A binder for this site must settle on helices that mix leucines, valines and aromatic rings with charged side chains, covering nonpolar surface without stranding a charge away from water. The target is a WXG100 family type VII secretion target from Streptomyces sp. SN-593, and the binder is a helical minibinder of 83 residues. All structures and outcomes here come from a predictive model, and real binding may differ.

Target sequence: MGTGGNGANSASPQMIDNPRLTDLRSLRTYLSTHTSAMEGTLRRAASAIGGKGDDQSWVGPAANRWRTDANGKRTHVKAEVDRLISEVDRAIAGCPAKVTVNEAKLYDADRD

Starting binder: MASRAALARLLRAIAAEAEAIAVIDIFLNSLYPGITDEEAEEIVDEGLRDNPEARARYRRERSSPESRRARRTMRRLLRERRR

The two are predicted to dock like this:
Amino acid sequence: MGTGGNGANSASPQMIDNPRLTDLRSLRTYLSTHTSAMEGTLRRAASAIGGKGDDQSWVGPAANRWRTDANGKRTHVKAEVDRLISEVDRAIAGCPAKVTVNEAKLYDADRD
Amino acid sequence: MASRAALARLLRAIAAEAEAIAVIDIFLNSLYPGITDEEAEEIVDEGLRDNPEARARYRRERSSPESRRARRTMRRLLRERRR
């Protein structure tokens, strides 16, 4: 008995919630939850470099260069996180709400 | 990139704040796109070598289903973005 029997039962494929959309929404919430805390945390961490932290022996031009570099990394990370959030929002907007059971299984099987 | 000493100082300052451990993963994945779990743990082990409680907290929080799902989803999305 070939696909005819199965074809009759699956002439209209079952549609379920898209697990990719669920993951994207969870990621969006995760990023939103931590974004404001991240900005404050990174600003305080950058201020500790080459300054008043436990490395107070670090003063002068070398300490200033390290502080400038750390602030540059903070700004770069912020820009990358903002870009990531925009990409998540774009992916959500383009993501179908429903997929076939088979499509969902393929997504769930991709662990990396 | 910044020296490993500057990175270690940033990690120590972040770890001093209780709610900041999730920030470490977001920070490392943004700074080093495609970073593996082993690579991230190596950086944290070095940067927080004097703070085993913070290292244990980081590993515990990374093991949560929420964190694992977020990292996996980020890695998938960043691969699609082409670096």

Each mutant is made from the running best, initially the starting binder, and compared with it.

The first mutant has glutamine in place of Ile14, which rests on the target's Thr41, and leucine in place of Ile26, which lies against the target's Tyr30, His34 and Met38. The complex is predicted to be about as stable as before. The binder shifts, with Gln14 still on Thr41 and Leu26 meeting the target's Tyr30 and Leu31. Neither mutation is kept.

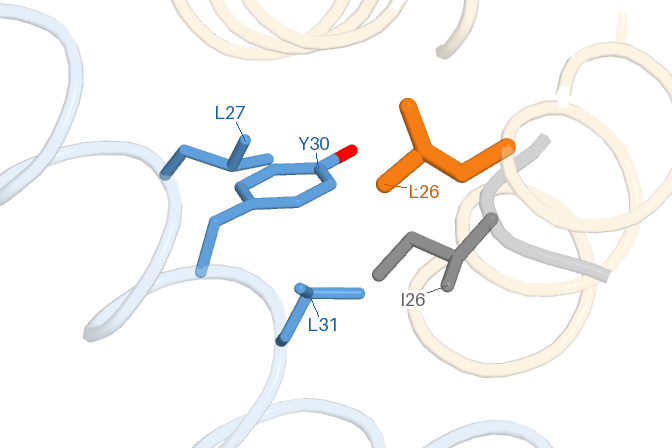
Leucine in place of Ile26 near the target's Leu27, Tyr30 and Leu31, with the old binder overlaid on the new pose; old side chains are gray, new ones orange and target residues blue. Here and below, any dashes link polar atoms that lie close in one sampled model; a bond that most other predictions lack is treated as absent in the text.

Next, phenylalanine goes in place of Leu10, a neighbor of the target's Ala45 and Ile49, and valine in place of Arg81, which pairs with the target's Glu87. Predicted stability hardly moves, so the starting binder stays. The ring finds the target's Leu42, Trp66 and Ala70, while valine touches Glu87 without a salt bridge. One nonpolar contact may simply substitute for another at position 10.

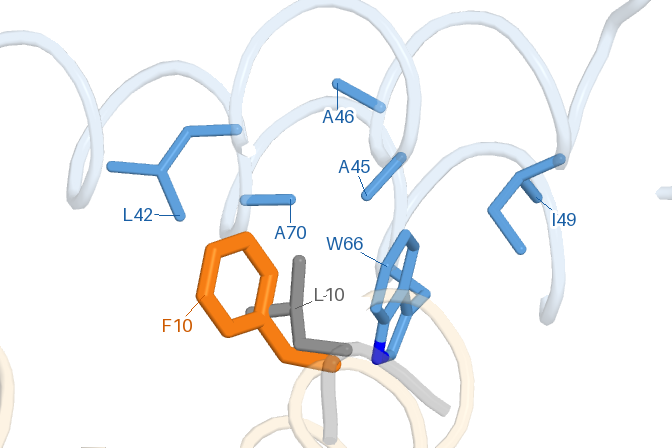
Phenylalanine in place of Leu10, with the target's Leu42, Ala45, Ile49 and Trp66.

Valine in place of Ala22, which touches the target's His34, is combined with leucine in place of Ile26, beside the target's Tyr30, His34 and Met38. The model expects no real change, and the pair is dropped. Val22 stays on His34 and Leu26 only grazes its neighbors, so little new surface seems to be covered.

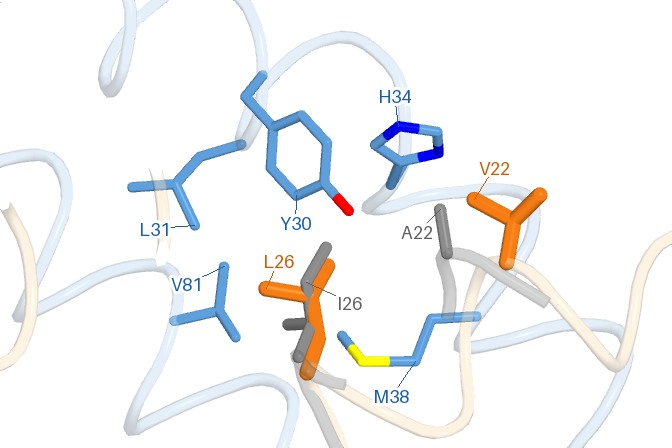
Valine in place of Ala22 and leucine in place of Ile26, near the target's Tyr30, Leu31, His34 and Met38.

Another mutant carries glutamate in place of Leu31, which contacts the target's Val77, and lysine in place of Thr73, which sits on the target's Asp23, Leu24 and Leu27. Together they are predicted to destabilize the complex and are discarded. In a shifted pose, Lys73 pairs with Asp23 and hydrogen-bonds to the target's Ser26. Glu31 bonds to the target's His76 but approaches its Glu80. That repulsion, or the cost of charge beside nonpolar residues, may outweigh the new bonds.

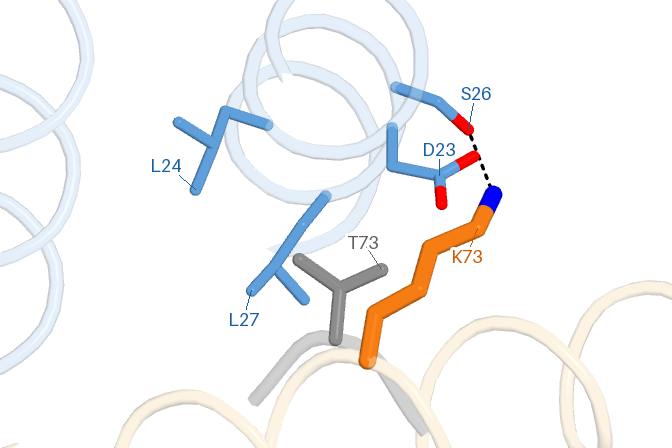
Lysine in place of Thr73, with the target's Asp23, Leu24, Ser26 and Leu27.

Near the binder's amino terminus, serine goes in place of Met1, which has no lasting contact, and arginine in place of Ala6, which faces the target's Trp66. The predicted effect is neutral, and neither is retained. Arg6 lies against the target's Trp58 and Trp66, a common arrangement for arginine, but the binder's Arg9 loses a contact, perhaps offsetting the gain.

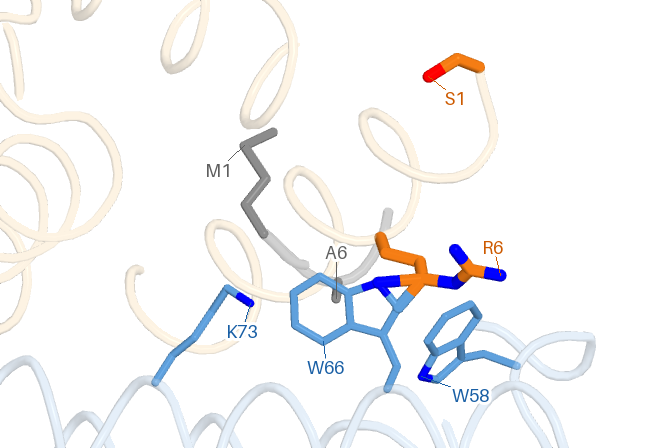
Arginine in place of Ala6 and serine in place of Met1, with the target's Trp58, Trp66 and Lys73.

Leucine in place of Phe27, whose ring meets the target's Leu42 and Val77, comes with tyrosine in place of Thr73, over the target's Asp23, Leu24 and Leu27. This mutant is predicted to destabilize the complex severely and is set aside. No reliable pose emerges from which to read contacts. Leucine may underfill the space the ring occupied, or tyrosine may be too bulky.

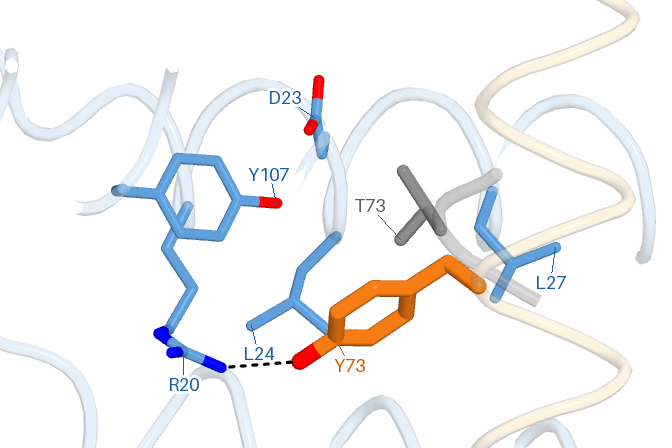
Tyrosine in place of Thr73, with the target's Arg20, Asp23, Leu24, Leu27 and Tyr107.

Glycine in place of Arg12, which makes no consistent target contact, accompanies leucine in place of Ala22, next to the target's His34. The pair is predicted to stabilize the complex and becomes the running best. Leu22 reaches the target's Tyr30 and Leu31, while Gly12 stays out of contact. Leucine plausibly covers nonpolar surface that alanine and valine are too short to reach, though glycine's share is unknown.

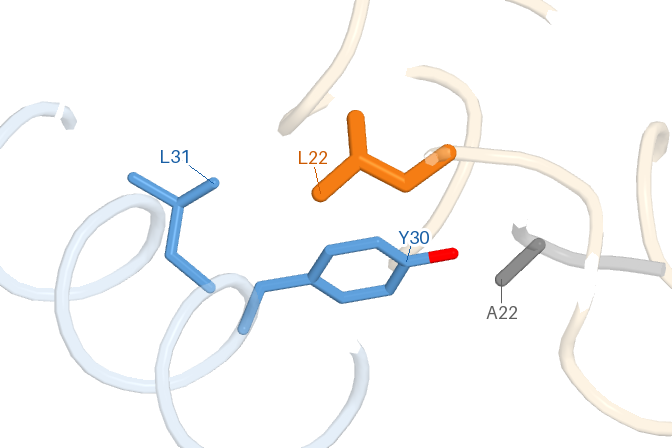
Leucine in place of Ala22 by the target's Tyr30 and Leu31, with the old binder overlaid on the new pose.

Serine then goes in place of Leu31, now against the target's Lys73, and arginine in place of Tyr58, which lies off the interface. The computed stability is much the same, so the running best stands. Ser31 just brushes the target's His76, suggesting that a large nonpolar group is dispensable here.

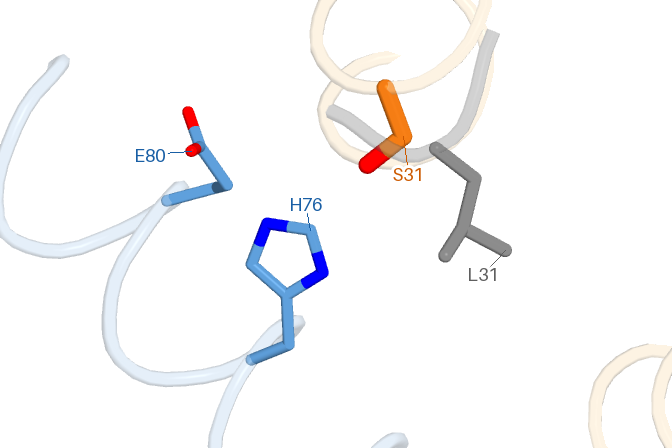
Serine in place of Leu31 near the target's His76 and Glu80, with the old binder overlaid on the new pose.

The binder's Glu17 touches the target's Thr41 and forms a salt bridge with its Arg44, whereas Leu48 has no regular partner on the target. Serine in place of Glu17 and aspartate in place of Leu48 are predicted to destabilize the complex, and both are dropped. Ser17 keeps the Thr41 contact but loses the bridge. That loss may matter, although Asp48 could also disturb the binder's own helix.

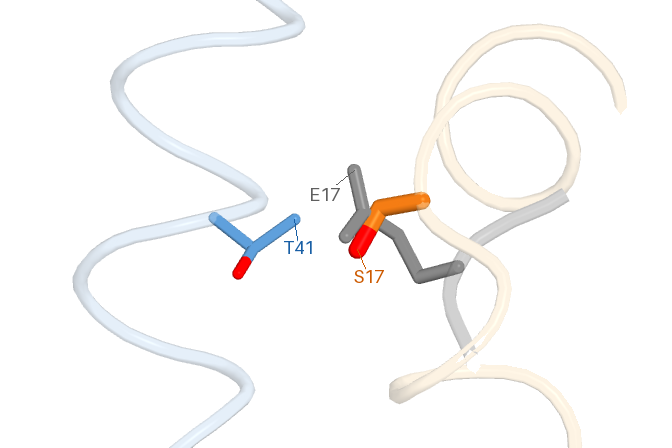
Serine in place of Glu17 beside the target's Thr41, with the old binder overlaid on the new pose.

In the binder's last helix, isoleucine goes in place of Leu77, which contacts the target's Glu87 and Val88, and proline in place of Arg81, which bridges to the target's Glu80 and Glu87. The prediction is that they destabilize the complex, and they are not kept. Ile77 trades Val88 for the target's Leu24 and Leu84, and Pro81 leaves the interface. Since valine was tolerated at position 81, proline's disruption of the helix is a likelier cause than lost charge, though isoleucine may contribute.

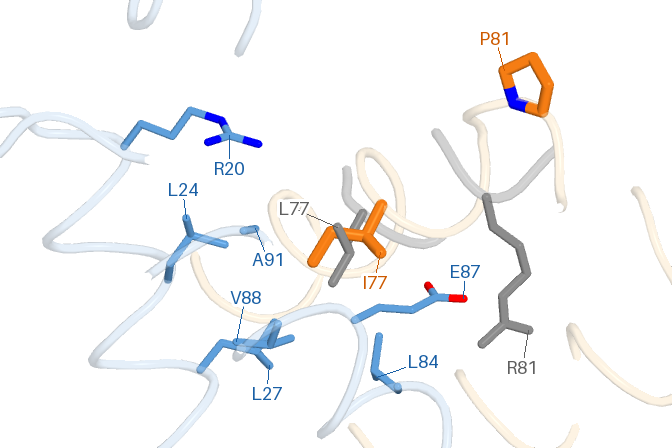
Isoleucine in place of Leu77 and proline in place of Arg81, with the target's Leu24, Leu84, Glu87 and Val88.

Alanine in place of Arg9, which leans on the target's Trp58, is paired with glutamate in place of Arg81, the partner of the target's Glu80 and Glu87. No appreciable change is predicted, and the running best remains. Ala9 touches the target's Ile49, while Glu81 sits near the like charge of Glu87. Tolerance of this reversal suggests that the bridges at position 81 add little.

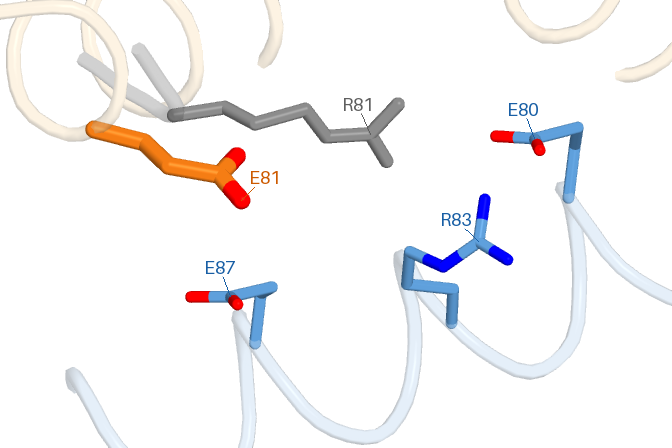
Glutamate in place of Arg81, with the target's Glu80, Arg83 and Glu87.

Methionine in place of Ala6, by the target's Trp58 and Trp66, joins glutamine in place of Leu22, on the target's Tyr30 and Leu31. These mutations are predicted to destabilize the complex and are left behind. Met6 contacts the target's Ile49 and Trp58, and Gln22 keeps Tyr30 but exchanges Leu31 for the target's His34. An amide probably suits this patch less well than leucine, though methionine's effect cannot be separated.

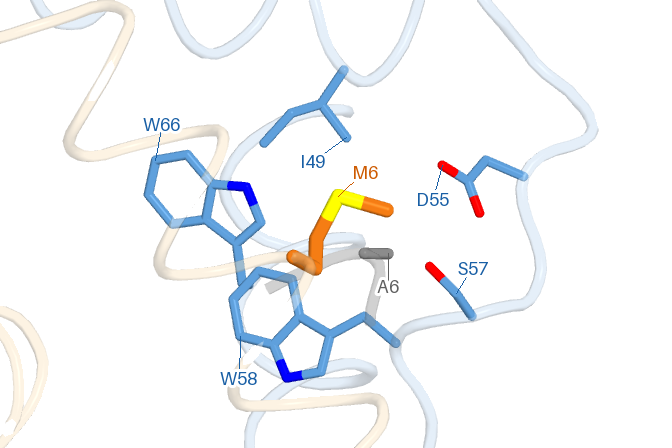
Methionine in place of Ala6, with the target's Ile49, Trp58 and Trp66.

The binder's Leu10 nestles among the target's Ala45, Ile49 and Trp66, and its Arg69 bonds to the target's Asp23 and Ser26. With alanine in place of Leu10 and glutamine in place of Arg69, predicted stability stays level, and neither is adopted. Ala10 retains only Ile49, and Gln69 hydrogen-bonds to Asp23. Position 10 seems undemanding about size, and a neutral hydrogen bond may suffice at 69.

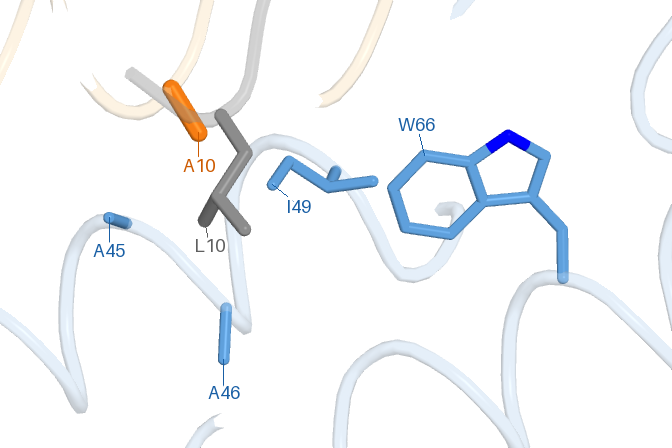
Alanine in place of Leu10, with the target's Ala45, Ala46, Ile49 and Trp66.

Leucine in place of Ile26, now on the target's Val81, returns alongside lysine in place of Arg69, the partner of the target's Asp23 and Ser26. The model finds little difference, leaving the running best unchanged. Leu26 keeps Val81 and Lys69 keeps the bridge to Asp23, as might be expected of conservative mutations.

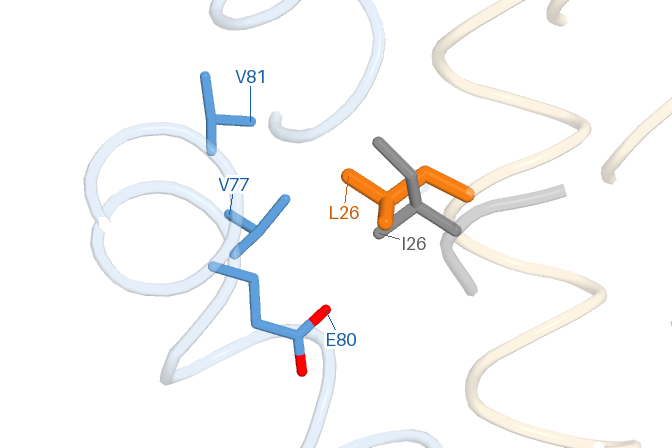
Leucine in place of Ile26, with the target's Val77, Glu80 and Val81.

Alanine goes in place of Ser30, which skims the target's His76, and isoleucine in place of Thr73, on the target's Asp23, Leu24 and Leu27. The two are predicted to stabilize the complex, making this mutant the running best. Ala30 settles against the target's Glu80 and Val81, and Ile73 against Asp23 and Leu27. Each removes a hydroxyl beside nonpolar surface, probably making burial cheaper, and isoleucine keeps threonine's branched shape, unlike lysine or tyrosine. Either mutation could supply the gain.

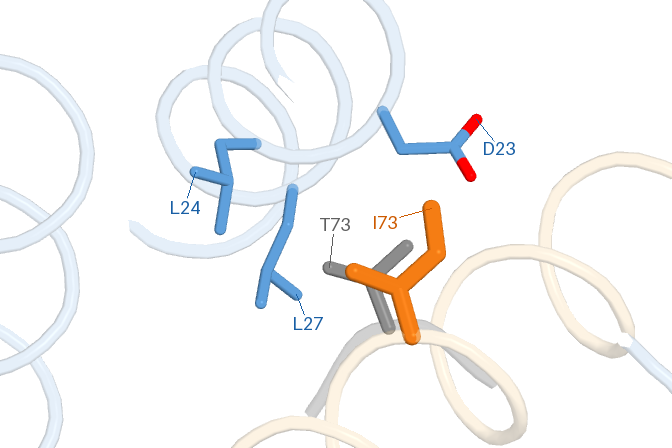
Isoleucine in place of Thr73, with the target's Asp23, Leu24 and Leu27.

Proline in place of Met1, still without a steady contact, comes with aspartate in place of Glu17, which pairs with the target's Arg44. This combination is predicted to destabilize the complex greatly and is discarded. Asp17 preserves the bridge and adds a hydrogen bond to the target's Thr41, yet the binder's Phe27 loses the target's Met38 and Leu42. The shorter acid may pull the binder out of position, but the contacts do not settle the cause.

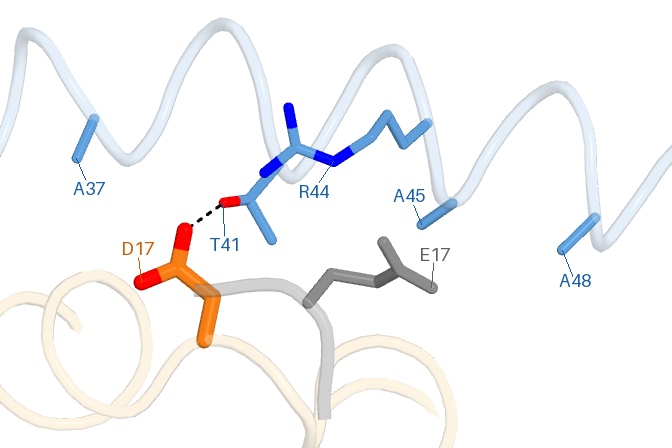
Aspartate in place of Glu17, with the target's Thr41, Arg44 and Ala45.

Tyrosine goes in place of Ala6, against the target's Trp66 and Asp69, and valine in place of Ile14, on the target's Thr41. The mutant is predicted to destabilize the complex sharply, so the running best holds. Tyr6 meets the target's Trp66, Ala70 and Lys73, while Val14 makes only glancing contacts. A rigid ring may fit less easily than flexible arginine did, and valine may lack the reach of isoleucine or glutamine.

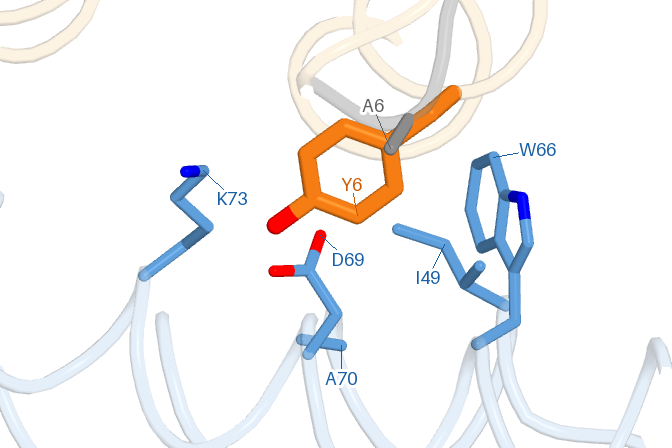
Tyrosine in place of Ala6, with the target's Trp66, Asp69, Ala70 and Lys73.

Serine in place of Glu17, the partner of the target's Arg44, is combined with phenylalanine in place of Met74, which lies on the target's Leu27 and Leu84. The pair is predicted to destabilize the complex by a wide margin and is dropped. The binder shifts, Ser17 loses the bridge, and Phe74 keeps only Leu84. Beyond any cost of serine, the ring may fit poorly where methionine can bend.

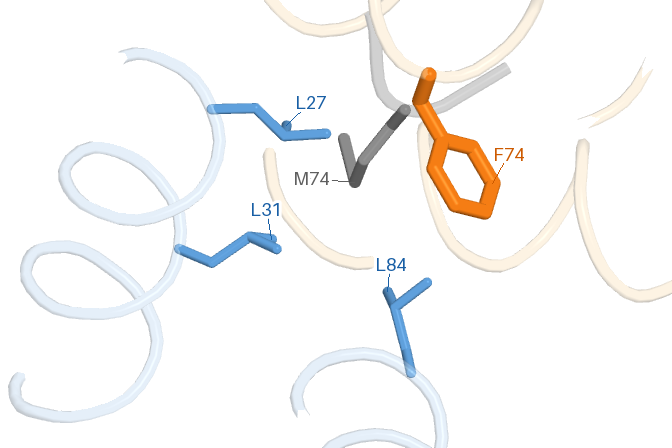
Phenylalanine in place of Met74, with the target's Leu27, Leu31 and Leu84.

The best design overall carries glycine in place of Arg12, leucine in place of Ala22, alanine in place of Ser30 and isoleucine in place of Thr73. It is predicted to form a far more stable complex than the starting binder, with a confidently modelled interface.

Final binder: MASRAALARLLGAIAAEAEAILVIDIFLNALYPGITDEEAEEIVDEGLRDNPEARARYRRERSSPESRRARRIMRRLLRERRR

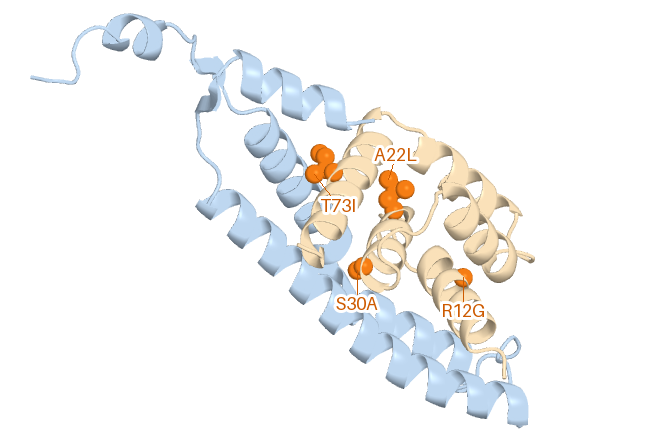
The whole final complex, with the target pale blue, the binder pale orange and side chains that differ from the start as orange spheres.

The predictions favor a closely fitted nonpolar core. On the binder's second helix, that means leucine at 22 by the target's His34, isoleucine or leucine at 26, phenylalanine at 27 among the target's Met38, Leu42, Val77 and Val81, and alanine at 30. On its last helix, it means isoleucine at 73, methionine at 74 and leucine at 77, covering the target's Leu27, Leu84 and Val88. Among the binder's polar residues, glutamate at 17 opposite the target's Arg44 is favored over serine or aspartate, while positions 69 and 81 tolerate losing their positive charge.

Because the mutations come in pairs, the cautions are inferences. The predictions weigh against aromatic rings at binder positions 6, 73 and 74, shorter side chains at 14 and 27, glutamine at 22, glutamate at 31, lysine at 73 and proline within the last helix.